Side-chain requirements of a minibinder against the antitoxin RelB

A lone tyrosine, set among lysines and arginines, distinguished the binding site on the bacterial addiction module antitoxin RelB. Variants of a 91-residue minibinder were compared at this site. All structures were computed, and every statement about binding came from prediction rather than measurement.

Target sequence: MGQKGKLNIKYHPKVKSEDIPRLSSNIAVRIENAIRNRLMVNPIKYGFYLRGTLSGYRKLRVGDWRIIYRIVDKEIRIIAIGNRKDVYKFANIRK

Starting binder sequence: DDLLDDLEDVLDLILLDLDSDDGDDDAENMKRSFRISHEMFRDFGEKILRYLRERRNSNPDSSRNLRRIRRRGRRLYRRFIRKYRRKGVIQ

Modelled complex:
């Protein structure tokens, strides 16, 4: 309730041009809700650190789907949104 | 369900890590990459043990999925060893 200072969201261009268009309407709504209600509220609490080539990035799980992001100076930078089987490859190429 | 998904995520990241260092000739970078990959396999093993300790009423589907996941893990481990043996990092 008393939380102020919403974090800014920045999307990698391919998230908007490639990842979001691949989502069905139902999944897109669930992803949007996860961003608004979990990621923007507390991206450290709800996200998990990744290891290996994606060290420094975090994931947020939404069913079989993942939002890959990092936090830079009060900004949440979403680099990939996708199915678990594909999303890490997308993120690694774009990082 | 979430625990099995976590296991799958670790394997997907391991695969990505194994595929990502083509052309790395620097000996120190190769040793660092080996340590990073080895730690990911240790993390996988710890998550397997956690799953085995925490599971209740395991059903046939979950048991089948765990066996598939462990089999995939063994294949990736053999690939990891082969890669770094080829690079001269390990015997």
């Amino acid at each position: 309730m008393g939380q102020k200072g919403k974090l800014n969201i920045k999307y990698h261009p391919k998230v908007k041009s490639e990842d979001i268009p691949r989502l069905s309407s139902n999944i897109a709504v669930r992803i949007e809700n996860a961003i608004r209600n979990r990621l923007m509220v507390n991206p450290i609490k709800y996200g998990f650190y990744l290891r290996g080539t994606l060290s420094g990035y975090r994931k947020l799980r939404v069913g079989d789907w993942r939002i890959i992001y990092r936090i830079v100076d009060k900004e949440i930078r979403i680099i990939a949104i996708g199915n678990r089987k594909d999303v890490y490859k997308f993120a690694n190429i774009r990082k | 369900d979430d625990l099995l998904d976590d296991l799958e995520d670790v394997l997907d990241l391991i695969l990505l890590d194994l595929d990502s260092d083509d052309g790395d000739d620097d000996a120190e970078n190769m040793k660092r990459s080996f340590r990073i990959s080895h730690e990911m396999f240790r993390d996988f093993g710890e998550k397997i043990l956690r799953y085995l300790r925490e599971r209740r009423n395991s059903n046939p589907d979950s048991s089948r999925n765990l066996r598939r996941i462990r089999r995939r893990g063994r294949r990736l481990y053999r690939r990891f060893i082969r890669k770094y043996r080829r690079k001269g990092v390990i015997q």

In the starting model, the binder's first helix placed Asp9, Asp12, Leu13 and Leu16 against target Tyr88, while its aspartates formed salt bridges with target Lys59, Arg61, Arg66 and Arg84. From the second helix, Met40 and Asp43 met the target loop bearing Arg51. Below, residues belong to the binder unless assigned to the target.

The first mutant, p.Asp9Trp/p.Met40Asp, had far lower predicted affinity than the start. Asp9 had bridged target Lys59 and Arg66 and hydrogen-bonded to target Tyr88, while Met40 had rested on target Arg51 and Gly52. No reliable complex emerged, so lost charge pairing and lost packing were both possible causes.

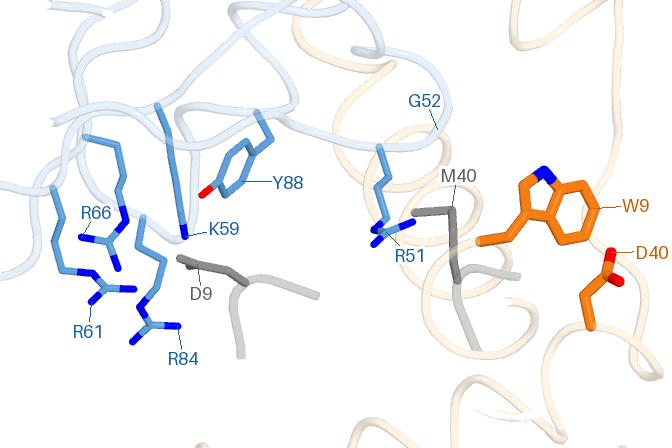
The p.Asp9Trp/p.Met40Asp swaps near target Arg51, Lys59, Arg66 and Tyr88, with old side chains gray, new ones orange and target residues blue. Dashes in these pictures mark polar contacts in a single prediction; the text follows the consensus of the predictions, so the two can differ.

Predicted affinity was also much lower for p.Asp12Val/p.Asp43Ser, whose placement was uncertain. Neither neutral replacement could keep the salt bridges from Asp12 to target Arg84 and from Asp43 to target Arg51.

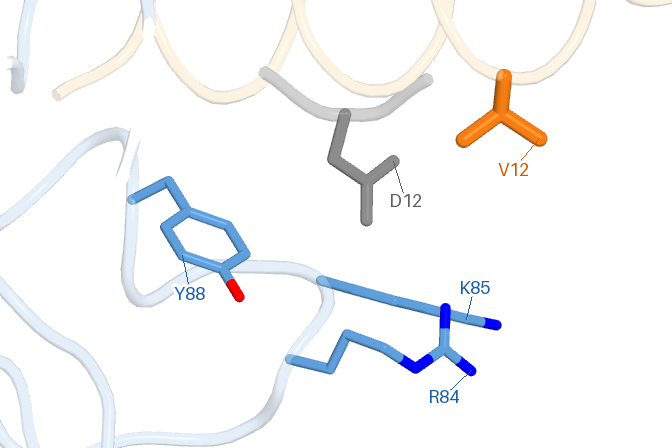
The p.Asp12Val swap beside target Arg84, Lys85 and Tyr88.

With p.Asp12Glu/p.Asn65Arg, predicted affinity was higher, and this mutant became the working design. Glu12 only grazed target Arg84, Lys85 and Tyr88, giving up the aspartate's salt bridge. Arg65, replacing a third-helix residue without steady contact, brought a like charge near target Arg84. Neither change explained the gain, although a new bridge from Asp5 to target Arg84 may have contributed.

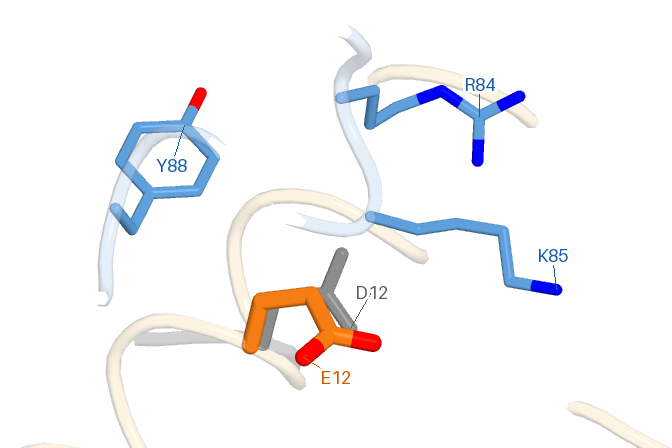
The p.Asp12Glu swap beside target Arg84, Lys85 and Tyr88.

Against this working design, p.Asp6Ile/p.Glu12Lys/p.Asp43Glu lowered predicted affinity sharply. Asp6 had paired with target Arg61, and Asp43 with target Arg51. The mutant could not be placed reliably, but removing one acid and reversing the charge of another probably suited this basic surface poorly.

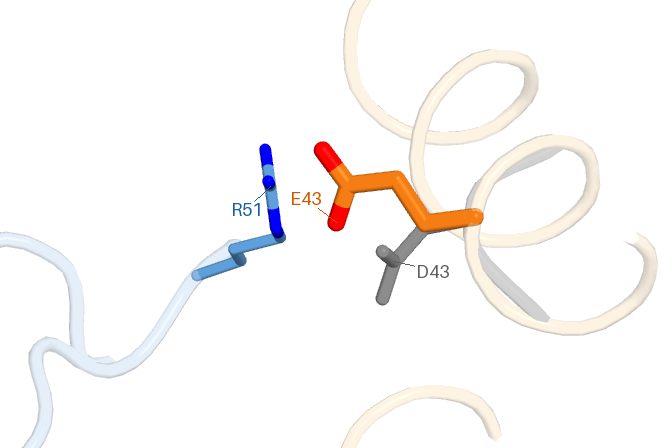
The p.Asp43Glu swap next to target Arg51.

The mutant p.Ser20Asp/p.Asp43His/p.Asn57Gly gave far lower predicted affinity and no dependable model. Of the two loop residues, Ser20 had only brushed target Thr53 and Asn57 had lacked a steady partner. Loss of the Asp43 bridge to target Arg51 was the simplest reading, though glycine might also have loosened its loop.

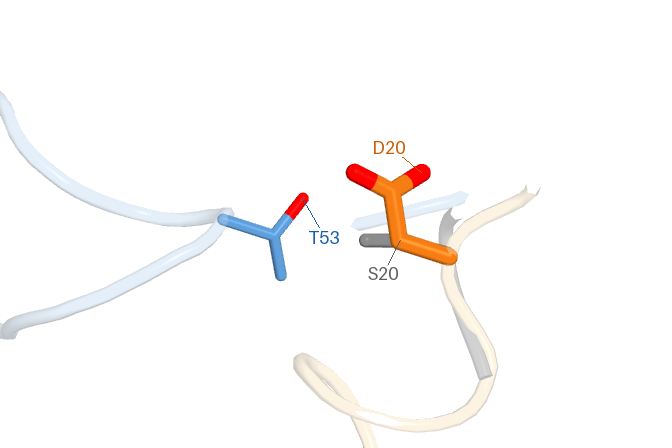
The p.Ser20Asp swap next to target Thr53.

A large fall in predicted affinity followed p.Glu12Ala/p.Met40Ile/p.Asp43Ser. The new contacts were unresolved, but serine lacked the charge to pair with target Arg51, and branched isoleucine may have fitted target Arg51 and Gly52 less well than flexible methionine.

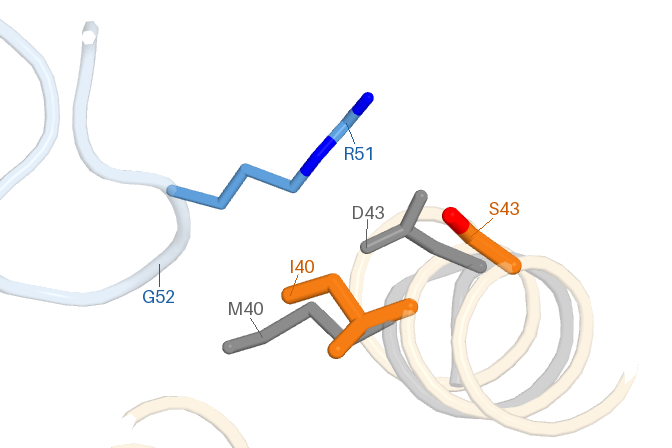
The p.Met40Ile/p.Asp43Ser swaps at target Arg51 and Gly52.

For p.Asp9Asn/p.Leu16Tyr/p.Arg65Leu, predicted affinity was much lower and the binding geometry unclear. Asparagine kept the size of Asp9 without its charge for target Lys59 and Arg66. Tyrosine may also have been too bulky where Leu16 had nestled among target Leu54, Tyr88, Lys89 and Asn92.

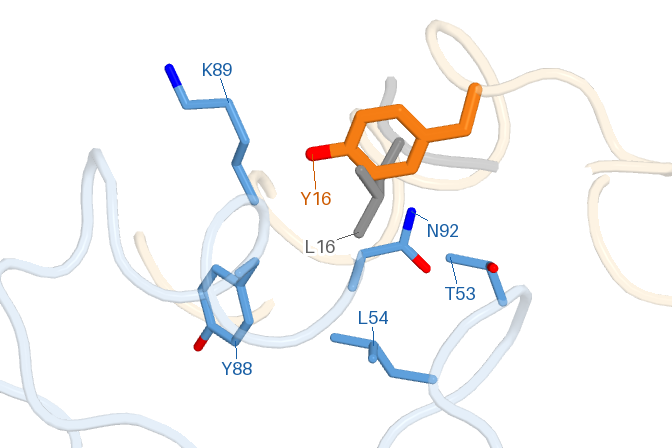
The p.Leu16Tyr swap among target Leu54, Tyr88, Lys89 and Asn92.

Introducing p.Leu13Asp/p.Asn57Glu/p.Val89Leu left predicted affinity far lower, with no trustworthy complex. Only Leu13 had made a steady contact, against target Tyr88. A carboxylate is costly to bury beside an aromatic ring, making that swap the likeliest cause.

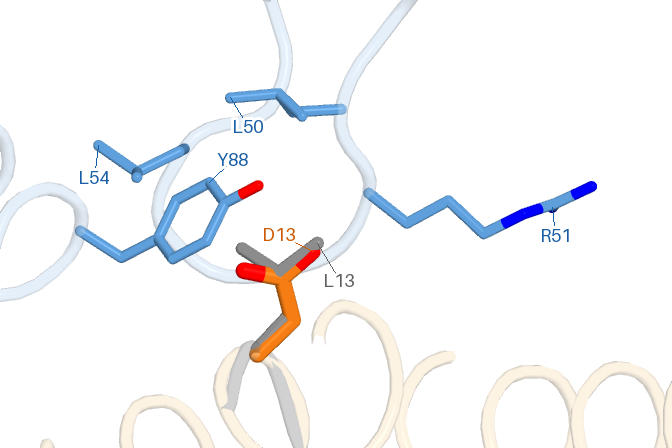
The p.Leu13Asp swap near target Leu50, Leu54 and Tyr88.

Predicted affinity dropped steeply with p.Asp5Leu/p.Glu12Ser/p.Asp43Ala, which found no clear placement. Removing Asp5 might have eased repulsion from target Asp64, but it sacrificed bridges to target Arg61 and Arg84, while Ala43 could not pair with target Arg51.

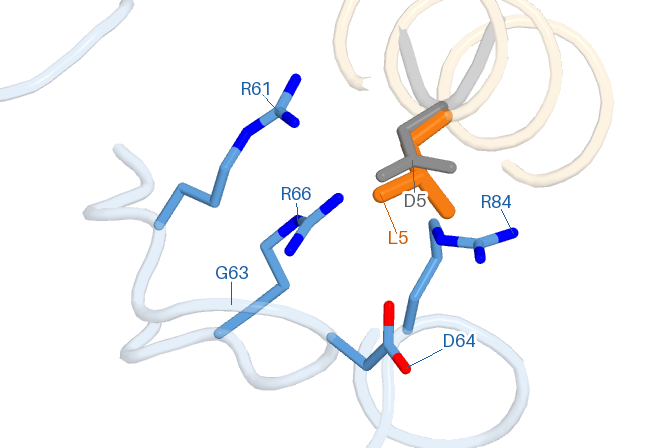
The p.Asp5Leu swap near target Arg61, Asp64 and Arg84.

The combination p.Asp2Glu/p.Glu12Gln/p.Leu13Val had much lower predicted affinity. Asp2 had paired with target Arg61, and Leu13 had lain against target Tyr88. Valine may have fallen short of the ring, but without a reliable structure these modest changes did not clearly explain so large a loss.

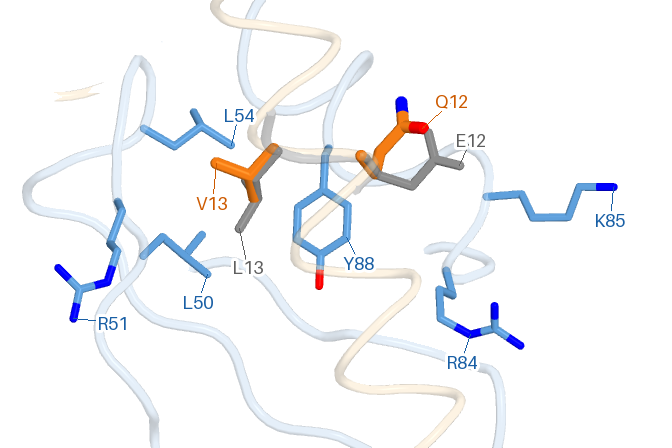
The p.Glu12Gln/p.Leu13Val swaps near target Leu50, Arg84 and Tyr88.

With p.Asp2Val/p.Leu16Met, predicted affinity was far lower and the new contacts undetermined. Valine could not preserve the Asp2 bridge to target Arg61, and methionine, although hydrophobic, may not have reproduced leucine's fit around target Tyr88.

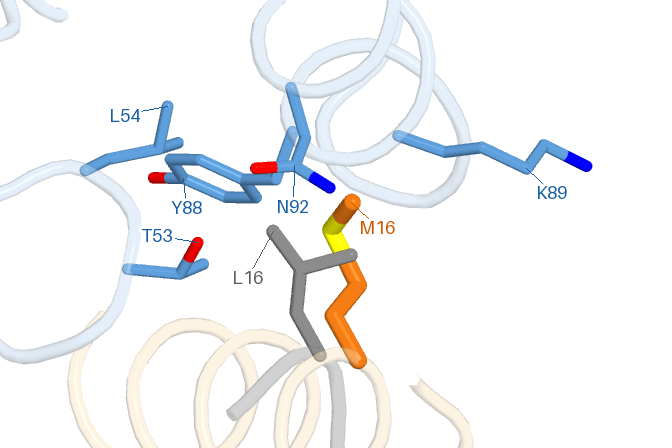
The p.Leu16Met swap among target Leu54, Tyr88, Lys89 and Asn92.

The pair p.Asp9Ser/p.Leu13Val greatly lowered predicted affinity and yielded no convincing complex. Both swaps shortened side chains that had touched target Tyr88, and serine presumably also forfeited the attraction to target Lys59 and Arg66.

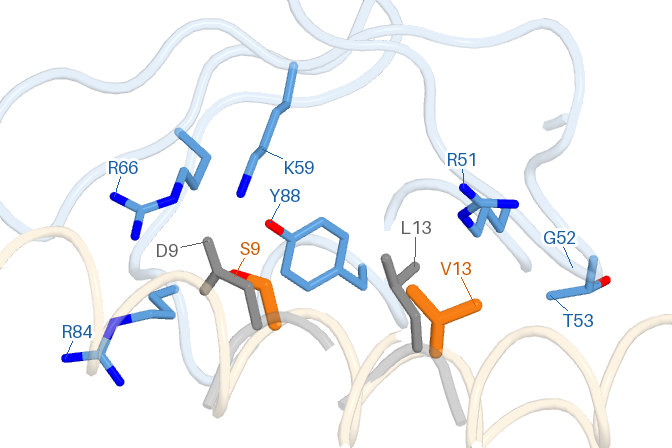
The p.Asp9Ser/p.Leu13Val swaps near target Lys59, Arg66 and Tyr88.

For p.Leu4Phe/p.Ser20Asp/p.Met40Ser, predicted affinity was again much lower, and the binder's position was uncertain. Leu4 and Ser20 had offered little contact, so suspicion fell on Ser40, probably too small to cover target Arg51 and Gly52 as methionine had.

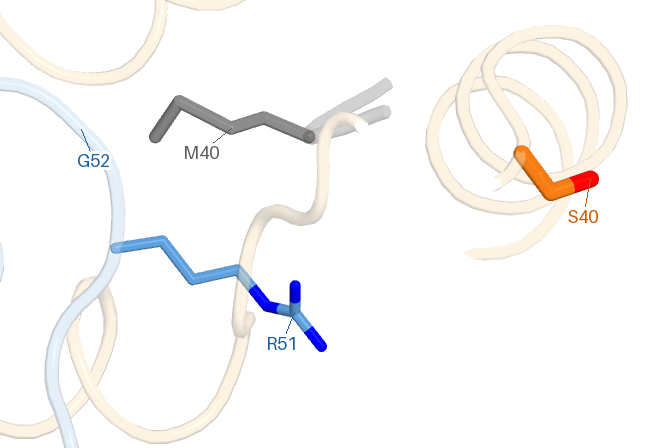
The p.Met40Ser swap at target Arg51 and Gly52.

The mutant p.Glu12Asp/p.Ile36Arg/p.Arg53Glu raised predicted affinity and became the working design. Asp12 lightly touched target Arg84 and Lys85, while Arg36 settled against target Gly52, which isoleucine had only skimmed. Elsewhere, Asp43 gained packing with target Arg51 and Asp5 lost its bridge to target Arg61. Position 53 had no steady contact before or after, though its charge reversal might have helped at longer range. No single swap could be credited.

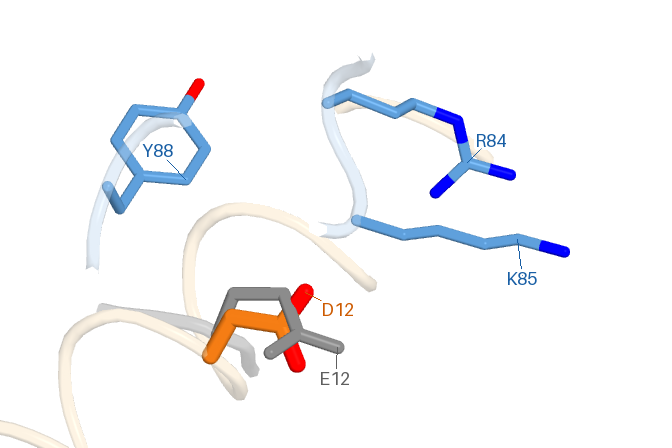
The p.Glu12Asp swap beside target Arg84, Lys85 and Tyr88.

On this background, p.Leu16Gly/p.Glu53Asp had far lower predicted affinity and no well-defined interface. Glu53 had lacked a steady target partner, whereas Leu16 had leaned on target Tyr88 and Lys89. Glycine removed that side chain and may also have destabilized the helix.

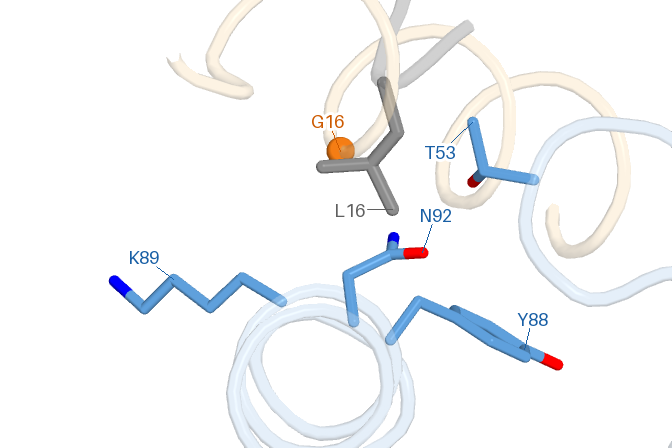
The p.Leu16Gly swap near target Tyr88, Lys89 and Asn92.

Much lower predicted affinity also accompanied p.Asp9Val/p.Glu39Ile/p.Arg65Gln, whose arrangement remained unresolved. The loss plausibly reflected removal of the bridges from Asp9 to target Lys59 and Arg66, and from second-helix Glu39 to target Arg51.

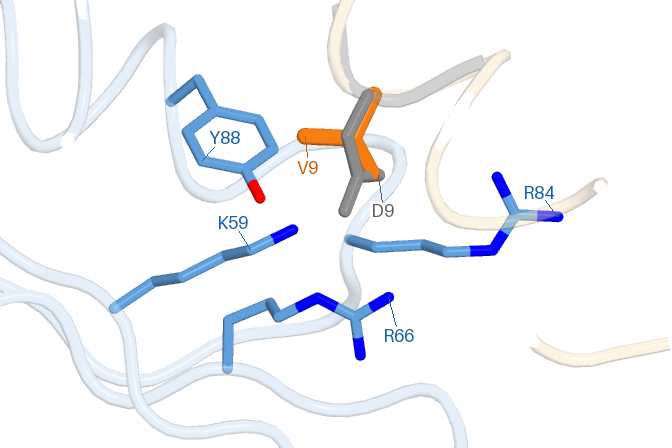
The p.Asp9Val swap near target Lys59, Arg66 and Tyr88.

Predicted affinity was higher for p.Asp12Glu/p.Asp17Gln/p.Arg36Ile, and these swaps were kept. Glu12 now lay against target Tyr88, and Ile36 returned to a glancing contact with target Gly52. Gln17, on the first helix, hydrogen-bonded to the backbone of target Thr53, a residue the aspartate had scarcely reached. The longer amide side chain may have suited this loop, although its effect was not tested alone.

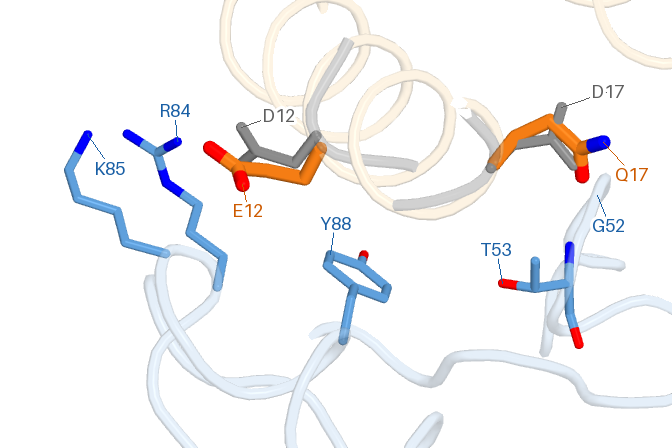
The p.Asp12Glu/p.Asp17Gln swaps near target Gly52, Thr53, Arg84 and Tyr88.

This mutant was the best overall, with far higher predicted affinity than the start, from which it differed by p.Asp12Glu/p.Asp17Gln/p.Arg53Glu/p.Asn65Arg.

Final binder sequence: DDLLDDLEDVLELILLQLDSDDGDDDAENMKRSFRISHEMFRDFGEKILRYLEERRNSNPDSSRRLRRIRRRGRRLYRRFIRKYRRKGVIQ

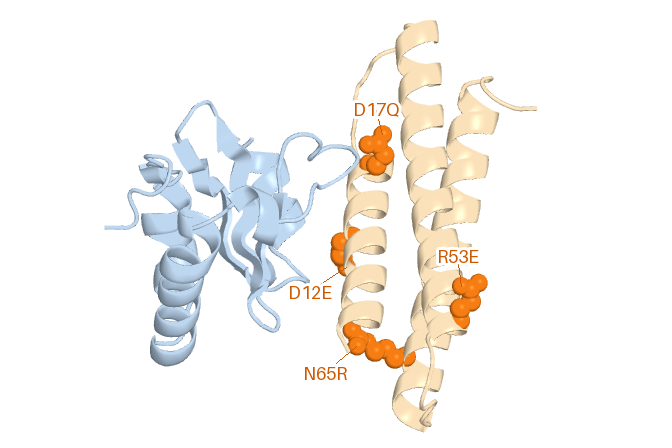
The final complex, with the target pale blue, the binder pale orange and side chains differing from the start as orange spheres.

Taken together, the predictions favored an acidic first helix, with Asp2, Asp5, Asp6 and Glu8 facing the target's Lys59, Arg61 and Arg84, and Asp9 linking target Lys59, Arg66 and Tyr88. They favored leucines at positions 13 and 16 around that tyrosine, either acid at position 12, and possibly a hydrogen-bonding amide at position 17. On the second helix, they favored flexible Met40 and acidic Asp43 against target Arg51. They disfavored mutants that neutralized the bridging acids or replaced the two leucines or the methionine, even with other hydrophobic residues. Because every mutant combined swaps, each positional preference remained an inference.